# Nanobody design against a DUF503 domain-containing protein from Myxococcota

Target sequence: MIQRFCFVKLRDDEVATRGELAELLHAQLTSAGADAVIGLPADDSAARWDLSIVITAASLEAWNALAMLPAMTGVFDELAARSEVVKAWTFDAIR

Starting nanobody, numbered sequentially along the chain: EVQLVESGGGLVQPGGSLRLSCAASGYTYSIAVIGWYRQAPGKGREFVAAIDIGGGTFYADSVKGRFTISRDNSKNTVYLQMNSLRAEDTAVYYCAALTRDGVSPSYWGQGTQVTVSS

Predicted starting complex, target first:
């Protein structure tokens, strides 16, 4: 099982409505078939970022296939347009 | 920077075959997945097939059993072998690359036209 971590720094004019964006992203990713969890900063330790996105997939191949689907690419293209930075990493889940 | 150049499109009769090529250049180490999308006039872009760096292949249901994606790492080239072509396969075919740190495909070719007509 793998976890795809995405961290987002939004454009300054998008930050005030990041809660609404987080709910929209969850709905869009779920509709696209992703098992996704969206986070907002809980305290100042996360203040560098505006959103976190964790997608769980059965394998790296499953993530690669999911990532190429138009529903997924559409969600992330729109997110990138609202963002200064989107960074992503993929990890094997041990537990 | 990654550049993608497609070739191999053309006019073919129903039931015929074509092979598309996508040549990648630049910082190709960054590519995690490379694949094909297509767009017919008046329609949205749809996924066709992709191959990842581990050799995993993925196909849209509409092309399974007819199309085969492959790669030649020595040439940084991905191929789409299209057999048993149908009129509904008519589209501009685009090569696209997803980088290892990307969340969606960020590099695209210019497209190559495939026309299936009797």
């Amino acid at each position: 099982m793998i976890q795809r971590f995405c961290f987002v720094k939004l454009r300054d004019d998008e930050v005030a409505t990041r809660g609404e964006l987080a709910e929209l992203l969850h709905a869009q990713l779920t509709s696209a078939g992703a098992d996704a969890v969206i986070g907002l900063p809980a305290d100042d330790s996360a203040a560098r970022w505006d959103l976190s996105i964790v997608i769980t997939a059965a394998s790296l191949e499953a993530w690669n296939a999911l990532a190429m689907l138009p529903a997924m690419t559409g969600v992330f293209d729109e997110l990138a347009a609202r963002s200064e930075v989107v960074k992503a990493w993929t990890f094997d889940a041990i537990r | 920077e990654v550049q993608l150049v497609e070739s191999g499109g053309g006019l073919v009769q129903p039931g015929g075959s074509l092979r598309l090529s996508c040549a990648a250049s630049g910082y190709t180490y960054s590519i995690a997945v490379i694949g094909w999308y297509r767009q017919a006039p008046g329609k949205g872009r749809e996924f066709v097939a992709a191959i990842d760096i581990g050799g995993g292949t993925f196909y849209a249901d509409s092309v399974k059993g007819r199309f085969t994606i492959s790669r030649d790492n020595s040439k940084n080239t991905v191929y789409l072998q299209m057999n048993s072509l149908r009129a509904e396969d008519t589209a501009v075919y685009y090569c696209a690359a997803l980088t290892r740190d990307g969340v969606s495909p960020s590099y695209w070719g210019q497209g190559t036209q495939v026309t299936v007509s009797s």

All structures and binding outcomes here are computed predictions, and none comes from a laboratory measurement.

## F58I + D101L + S104T

How do these three changes compare with the baseline, the best design so far?

The variant ranks far lower. In the starting nanobody, Phe58 in CDR2 rests against target Glu61, Asn64 and Ala65. In CDR3, Asp101 grazes the target, while Ser104 touches target Thr73 and hydrogen-bonds to Asp77. No reliable binding pose emerges after the changes, and none of them can be singled out.

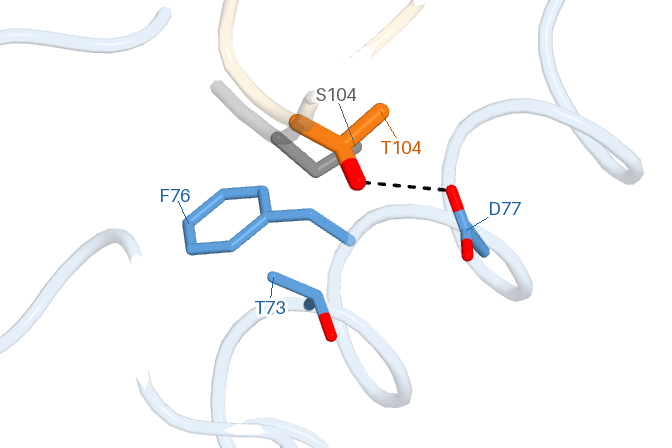
S104T beside target Thr73, Phe76 and Asp77, with the old side chain gray, the new one orange and target residues blue. In every panel, a dashed line is a polar contact in that particular model; the discussion ignores those that don't recur across predictions.

## I34T

What happens when a CDR1 isoleucine becomes threonine?

Computed binding is essentially unchanged, and the baseline stays. Binder Ile34 has no consistent contact with the target, and threonine only brushes target Met68, so the position seems to contribute little directly.

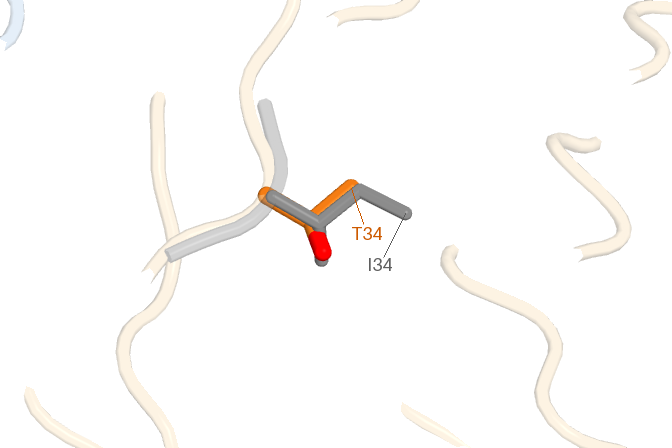
I34T, with no target residue near enough to draw.

## F58V + G102W + P105Y

What follows from a smaller side chain in CDR2 and two aromatics in CDR3?

Computed binding drops sharply, leaving no dependable pose. The changes remove the ring of binder Phe58, add bulk where the backbone of Gly102 hydrogen-bonds to target Arg4, and replace Pro105, which lies against target Met68 and Thr73. Lost packing, crowding or a reshaped loop could each be responsible.

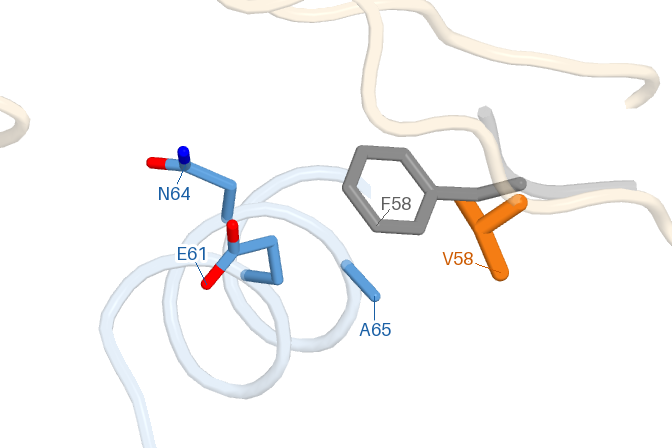
F58V laid onto the earlier design's pose, with target Glu61, Asn64 and Ala65.

## A50N

How does asparagine fare at this CDR2 position?

It ranks much lower. Binder Ala50 sits against target Met68, and with asparagine the complex has no convincing pose. A larger, polar side chain probably fits badly where a methyl group meets the hydrophobic methionine.

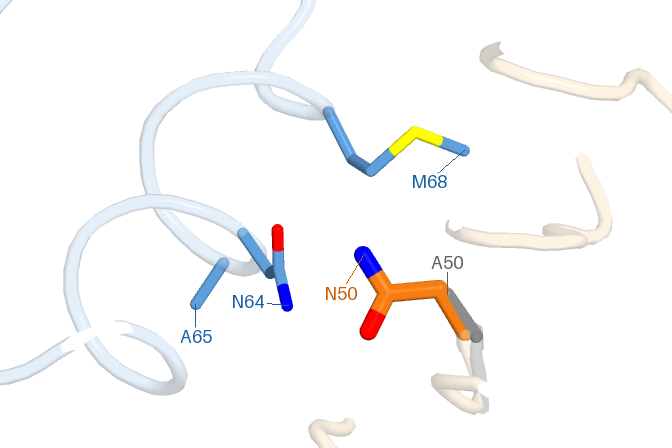
A50N laid onto the earlier design's pose, with target Asn64, Ala65 and Met68.

## R100P

What does proline do in place of this CDR3 arginine?

Computed binding goes down. Binder residue 100 hydrogen-bonds to target Arg4 through its backbone both before and after, so the contacts do not explain the loss. Proline's ring may restrict the loop unfavorably.

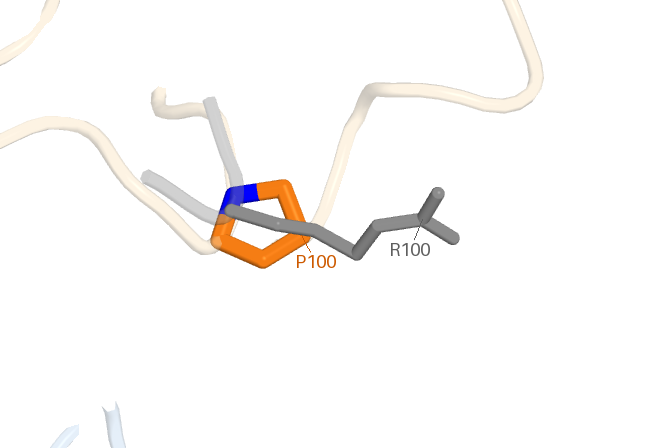
R100P, with no target residue close enough to show.

## V103M

What is the effect of a longer hydrophobic side chain in CDR3?

The design ranks higher and becomes the baseline. Binder Val103 touches target Phe76 and Val86. Methionine keeps Phe76 and, although it loses Val86 here, reaches Arg4, Cys6, Trp63 and Ala88. Its flexible chain appears to fill a largely hydrophobic pocket between the target's helices and strands.

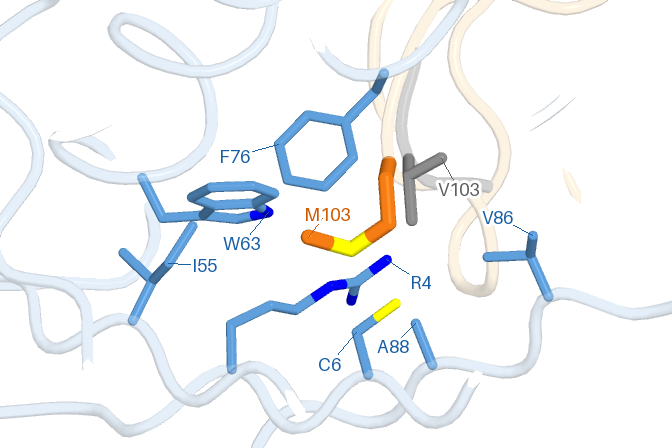
V103M among target Arg4, Cys6, Ile55, Trp63, Phe76, Val86 and Ala88.

## G35L + G56L + F58W

How does the design respond to added bulk in CDR1 and CDR2?

It falls far below the baseline, with no trustworthy pose. Binder Gly35 and Gly56 only skim target Met68 and Glu61, respectively, while Phe58 already lies against the helix bearing Glu61. Crowding is plausible, but the trial cannot show where it arises.

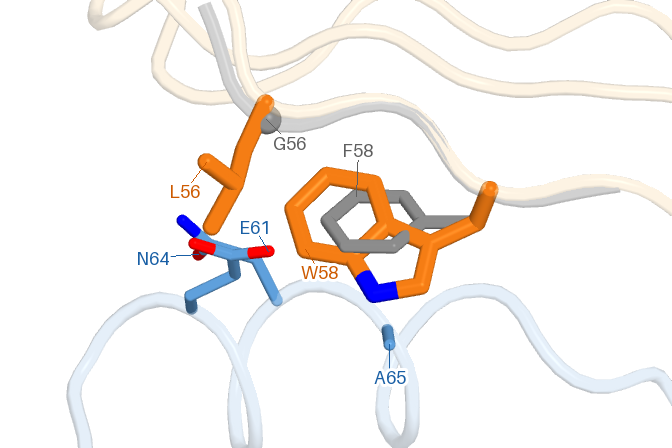
F58W and G56L laid onto the earlier design's pose, with target Glu61, Asn64 and Ala65.

## G56S + R100K + S104R

What comes of this set of polar and charged replacements?

Computed binding goes up, and all three changes join Met103 in the baseline. Binder Ser56 packs and hydrogen-bonds with target Glu61, which glycine hardly reached. Lys100 preserves the backbone hydrogen bond to target Arg4. Arg104 trades serine's Thr73 contact and Asp77 hydrogen bond for packing against target Phe76 and Asp77, plus a salt bridge to Asp77. Both new polar interactions suit these acidic residues, though the gain belongs to the set as a whole.

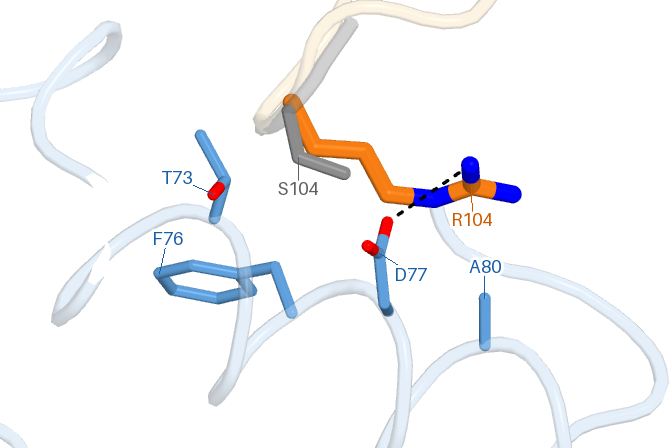
S104R with target Thr73, Phe76, Asp77 and Ala80.

## S106T

Does an extra methyl group at this CDR3 position matter?

The ranking stays about level, and Ser106 is kept. Neither serine nor threonine makes lasting contact with the target, which fits the lack of effect.

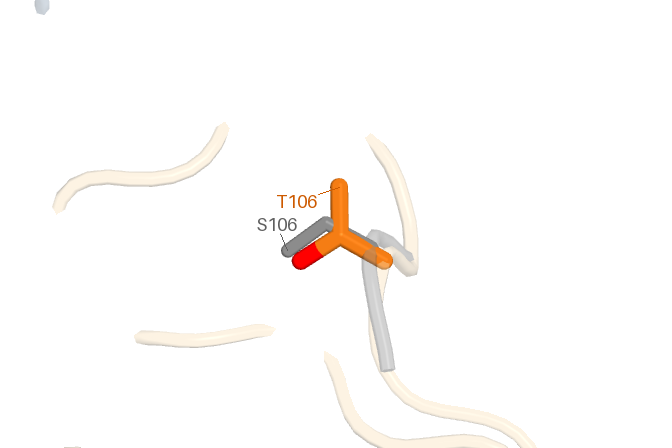
S106T, with no target residue within drawing range.

## L98F

How does an aromatic ring compare with leucine near the start of CDR3?

Computed binding falls steeply. Binder Leu98 nestles against target Met68, whereas the phenylalanine variant has no credible pose. Both residues are hydrophobic, so the ring's size and rigid shape are the likely problem.

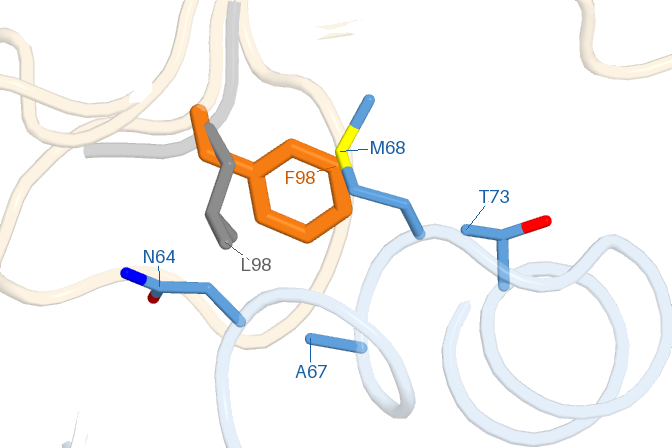
L98F with target Asn64, Ala67, Met68 and Thr73.

## V33T + G35E + R104P

What results from two polar residues in CDR1 and a proline in CDR3?

The variant ranks far lower and yields no reliable pose. Binder Val33 normally contacts target Asn64 and Met68, and Gly35 lies just at the edge of Met68. The changes put a hydroxyl and a negative charge near that methionine while removing Arg104's salt bridge to target Asp77. Any of these could hurt.

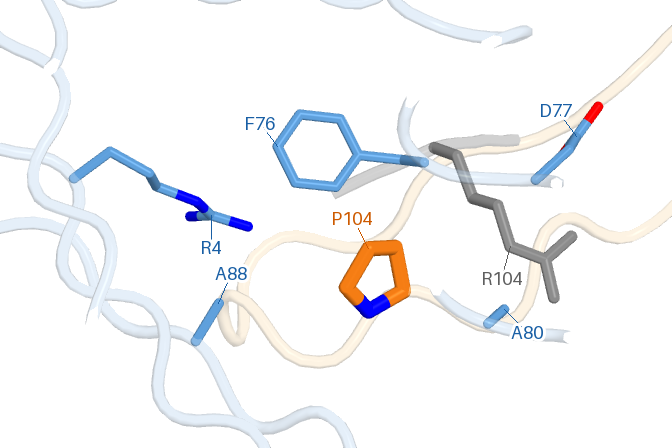
R104P laid onto the earlier design's pose, with target Arg4, Phe76, Asp77, Ala80 and Ala88.

## S56K + T99A + R104K

Where do two lysines and an alanine leave the design?

They leave it much lower in the ranking. Binder Lys56 still touches target Glu61 but loses serine's hydrogen bond, and binder Asp52 now sits close to Glu61, pairing two negative charges. Ala99 gives up threonine's faint contact with target Arg4. Lys104 retains arginine's packing and its salt bridge to target Asp77. The disturbance around Glu61 is a reasonable suspect, but it is not tested alone.

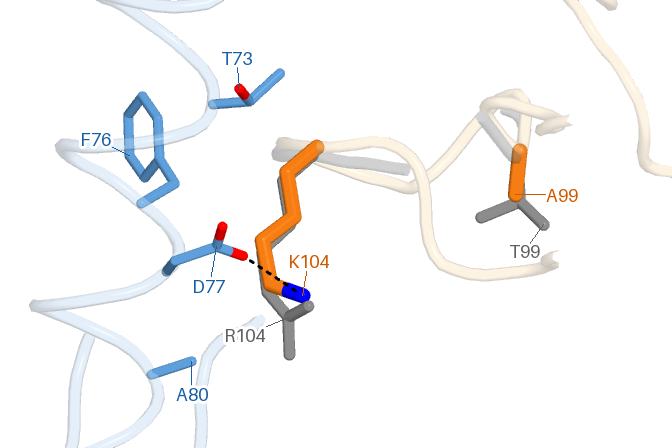
R104K and T99A, with target Thr73, Phe76, Asp77 and Ala80.

## A50V

What happens with valine in place of this CDR2 alanine?

Computed binding goes down by a large margin. Binder Val50 still meets target Met68, but nearby binder Phe58 loses target Asn64 and picks up Leu69, suggesting a shifted fit. Since polar asparagine and nonpolar valine both rank far lower here, size seems to be the constraint.

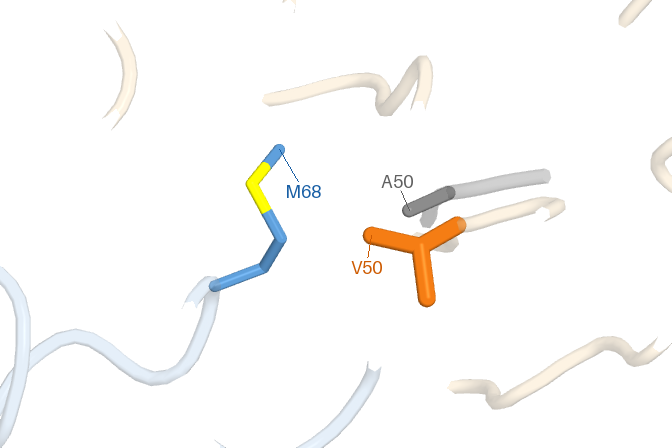
A50V next to target Met68.

## D101Q

How does a neutral amide compare with aspartate in CDR3?

Glutamine ranks higher and enters the baseline. Binder Asp101 scarcely reaches target Arg4 and Ala88. Gln101 packs against target Lys87 and forms a backbone-to-backbone hydrogen bond with Ala88, while binder Arg104 gains contact with target Ala80. The loop appears to settle better along the target's strand, which may matter more than a negative charge near its basic residues.

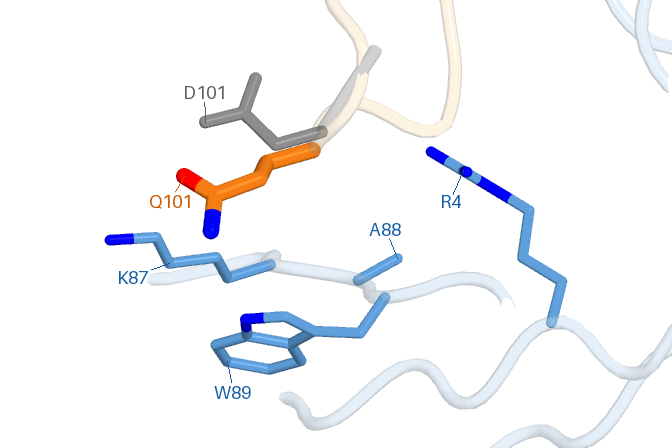
D101Q with target Arg4, Lys87, Ala88 and Trp89.

## A32N + V33Y + G102L

What is the effect of enlarging two CDR1 residues and a CDR3 glycine?

Computed binding declines sharply. Binder Asn32 turns a marginal contact with target Asn64 into a hydrogen bond, and Leu102 keeps the backbone bond to target Arg4. Tyr33 retains target Met68 but loses Asn64. Although binder Phe58 now reaches Met68, Leu98 and framework Tyr37 both lose it, including Tyr37's hydrogen bond to its backbone. Disrupted packing around Met68 probably outweighs the new contacts, though no single change can be blamed.

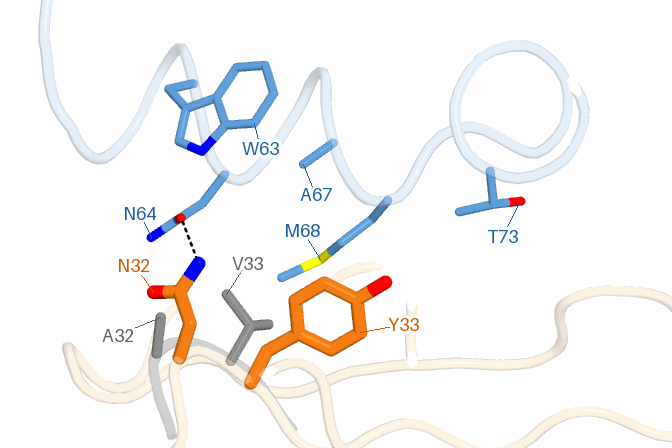
V33Y and A32N, with target Trp63, Asn64, Ala67, Met68 and Thr73.

## R104L

What happens when this CDR3 arginine becomes leucine?

The design ranks lower. Binder Leu104 still lies against target Phe76 and Asp77, but the salt bridge to Asp77 and the contact with Ala80 disappear. This isolated change suggests that arginine's charge and reach add something beyond hydrophobic packing.

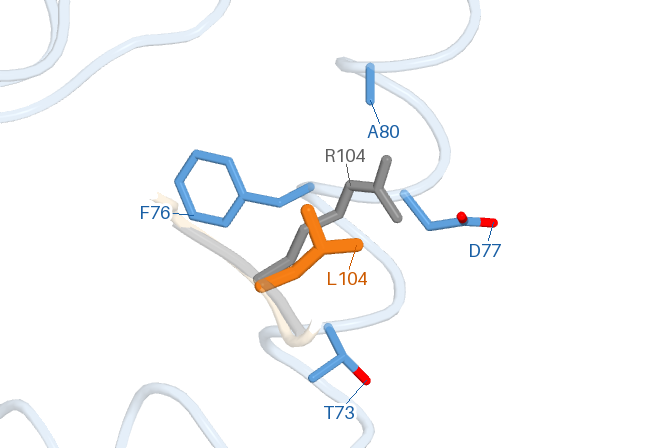
R104L with target Thr73, Phe76, Asp77 and Ala80.

## M103V

How does the original valine perform in the remodelled CDR3?

Computed binding goes down. In this baseline, binder Met103 contacts target Arg4, Cys6, Trp63, Phe76, Val86 and Ala88. Valine keeps only Cys6, Phe76 and Val86, and binder Arg104 loses target Ala80. The comparison again points to a pocket that the shorter side chain underfills.

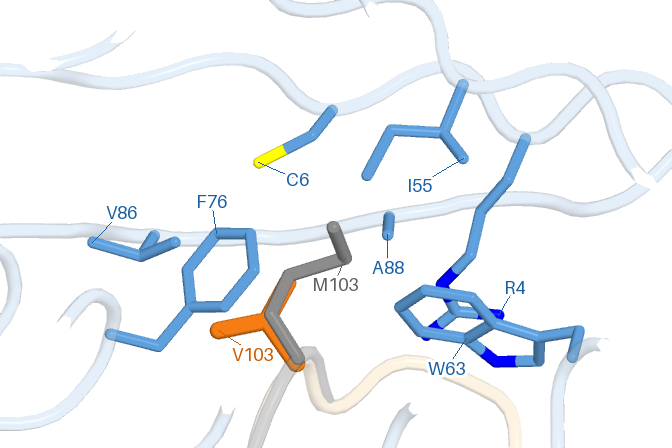
M103V among target Arg4, Cys6, Ile55, Trp63, Phe76, Val86 and Ala88.

## L98K

How does lysine fare in place of this CDR3 leucine?

It ranks below the baseline. Binder Lys98 touches target Ala67 instead of Met68 and brings its positive charge close to target Arg4. Lost hydrophobic contact and charge repulsion probably both contribute. Together with the phenylalanine result, this suggests that the site needs both leucine's shape and its nonpolar character.

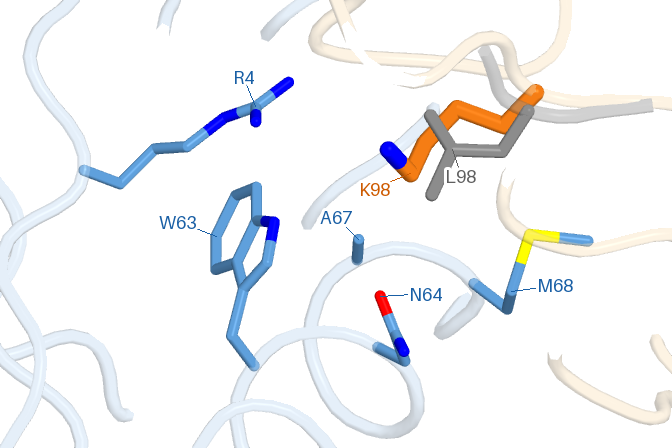
L98K with target Arg4, Trp63, Asn64, Ala67 and Met68.

## V33W + S56H + Q101V

What follows from one change in each CDR?

Computed binding drops a long way, and no pose can be trusted. Tryptophan adds bulk where binder Val33 meets target Asn64 and Met68. Histidine replaces the serine bonded to target Glu61, and valine replaces the glutamine lying along target Lys87 and Ala88. Their separate effects remain unknown.

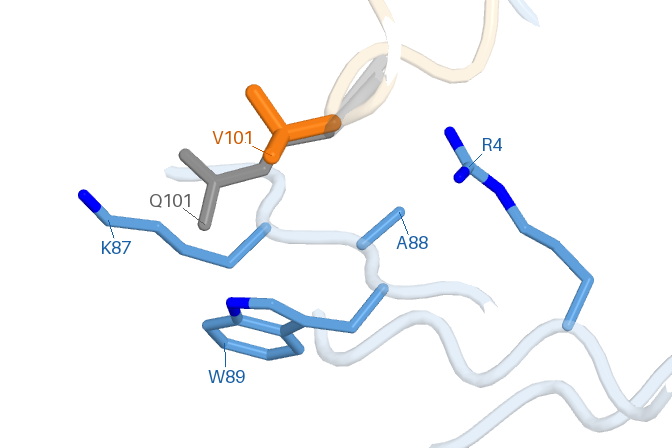
Q101V laid onto the earlier design's pose, with target Arg4, Lys87, Ala88 and Trp89.

## The final design

The best design carries G56S + R100K + D101Q + V103M + S104R. It ranks far higher than the starting nanobody, and its interface is predicted with confidence.

Final sequence: EVQLVESGGGLVQPGGSLRLSCAASGYTYSIAVIGWYRQAPGKGREFVAAIDIGGSTFYADSVKGRFTISRDNSKNTVYLQMNSLRAEDTAVYYCAALTKQGMRPSYWGQGTQVTVSS

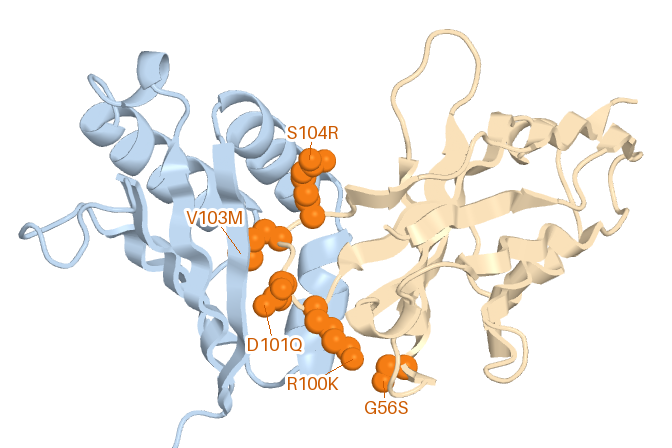
The whole final complex, with the target pale blue, the binder pale orange and side chains that differ from the start as orange spheres.

## What this target wants from a binder

The predictions favor a close, mostly hydrophobic fit around target Met68, supplied by binder Val33, Tyr37, Phe47, Ala50, Leu98 and Pro105, with Tyr37 also hydrogen-bonding to its backbone. Position 50 does best as small alanine and position 98 as leucine. Along the same helix, binder Asp52 and Ser56 offer short hydrogen-bonding side chains to target Asn64 and Glu61, respectively, and Phe58 provides an aromatic face. Support for these three is less direct, since none is changed alone.

In CDR3, the predictions favor a long, flexible hydrophobic residue at 103 for the pocket lined by target Cys6, Trp63 and Phe76, and arginine at 104 opposite target Asp77. Binder residues 100 to 102 hold the target's strands through backbone hydrogen bonds to Arg4 and Ala88, with glutamine preferred to aspartate at 101.

The changes to avoid, by these predictions, are extra bulk or charge around target Met68, proline at binder position 100, a short side chain at 103, and loss of the salt bridge at 104.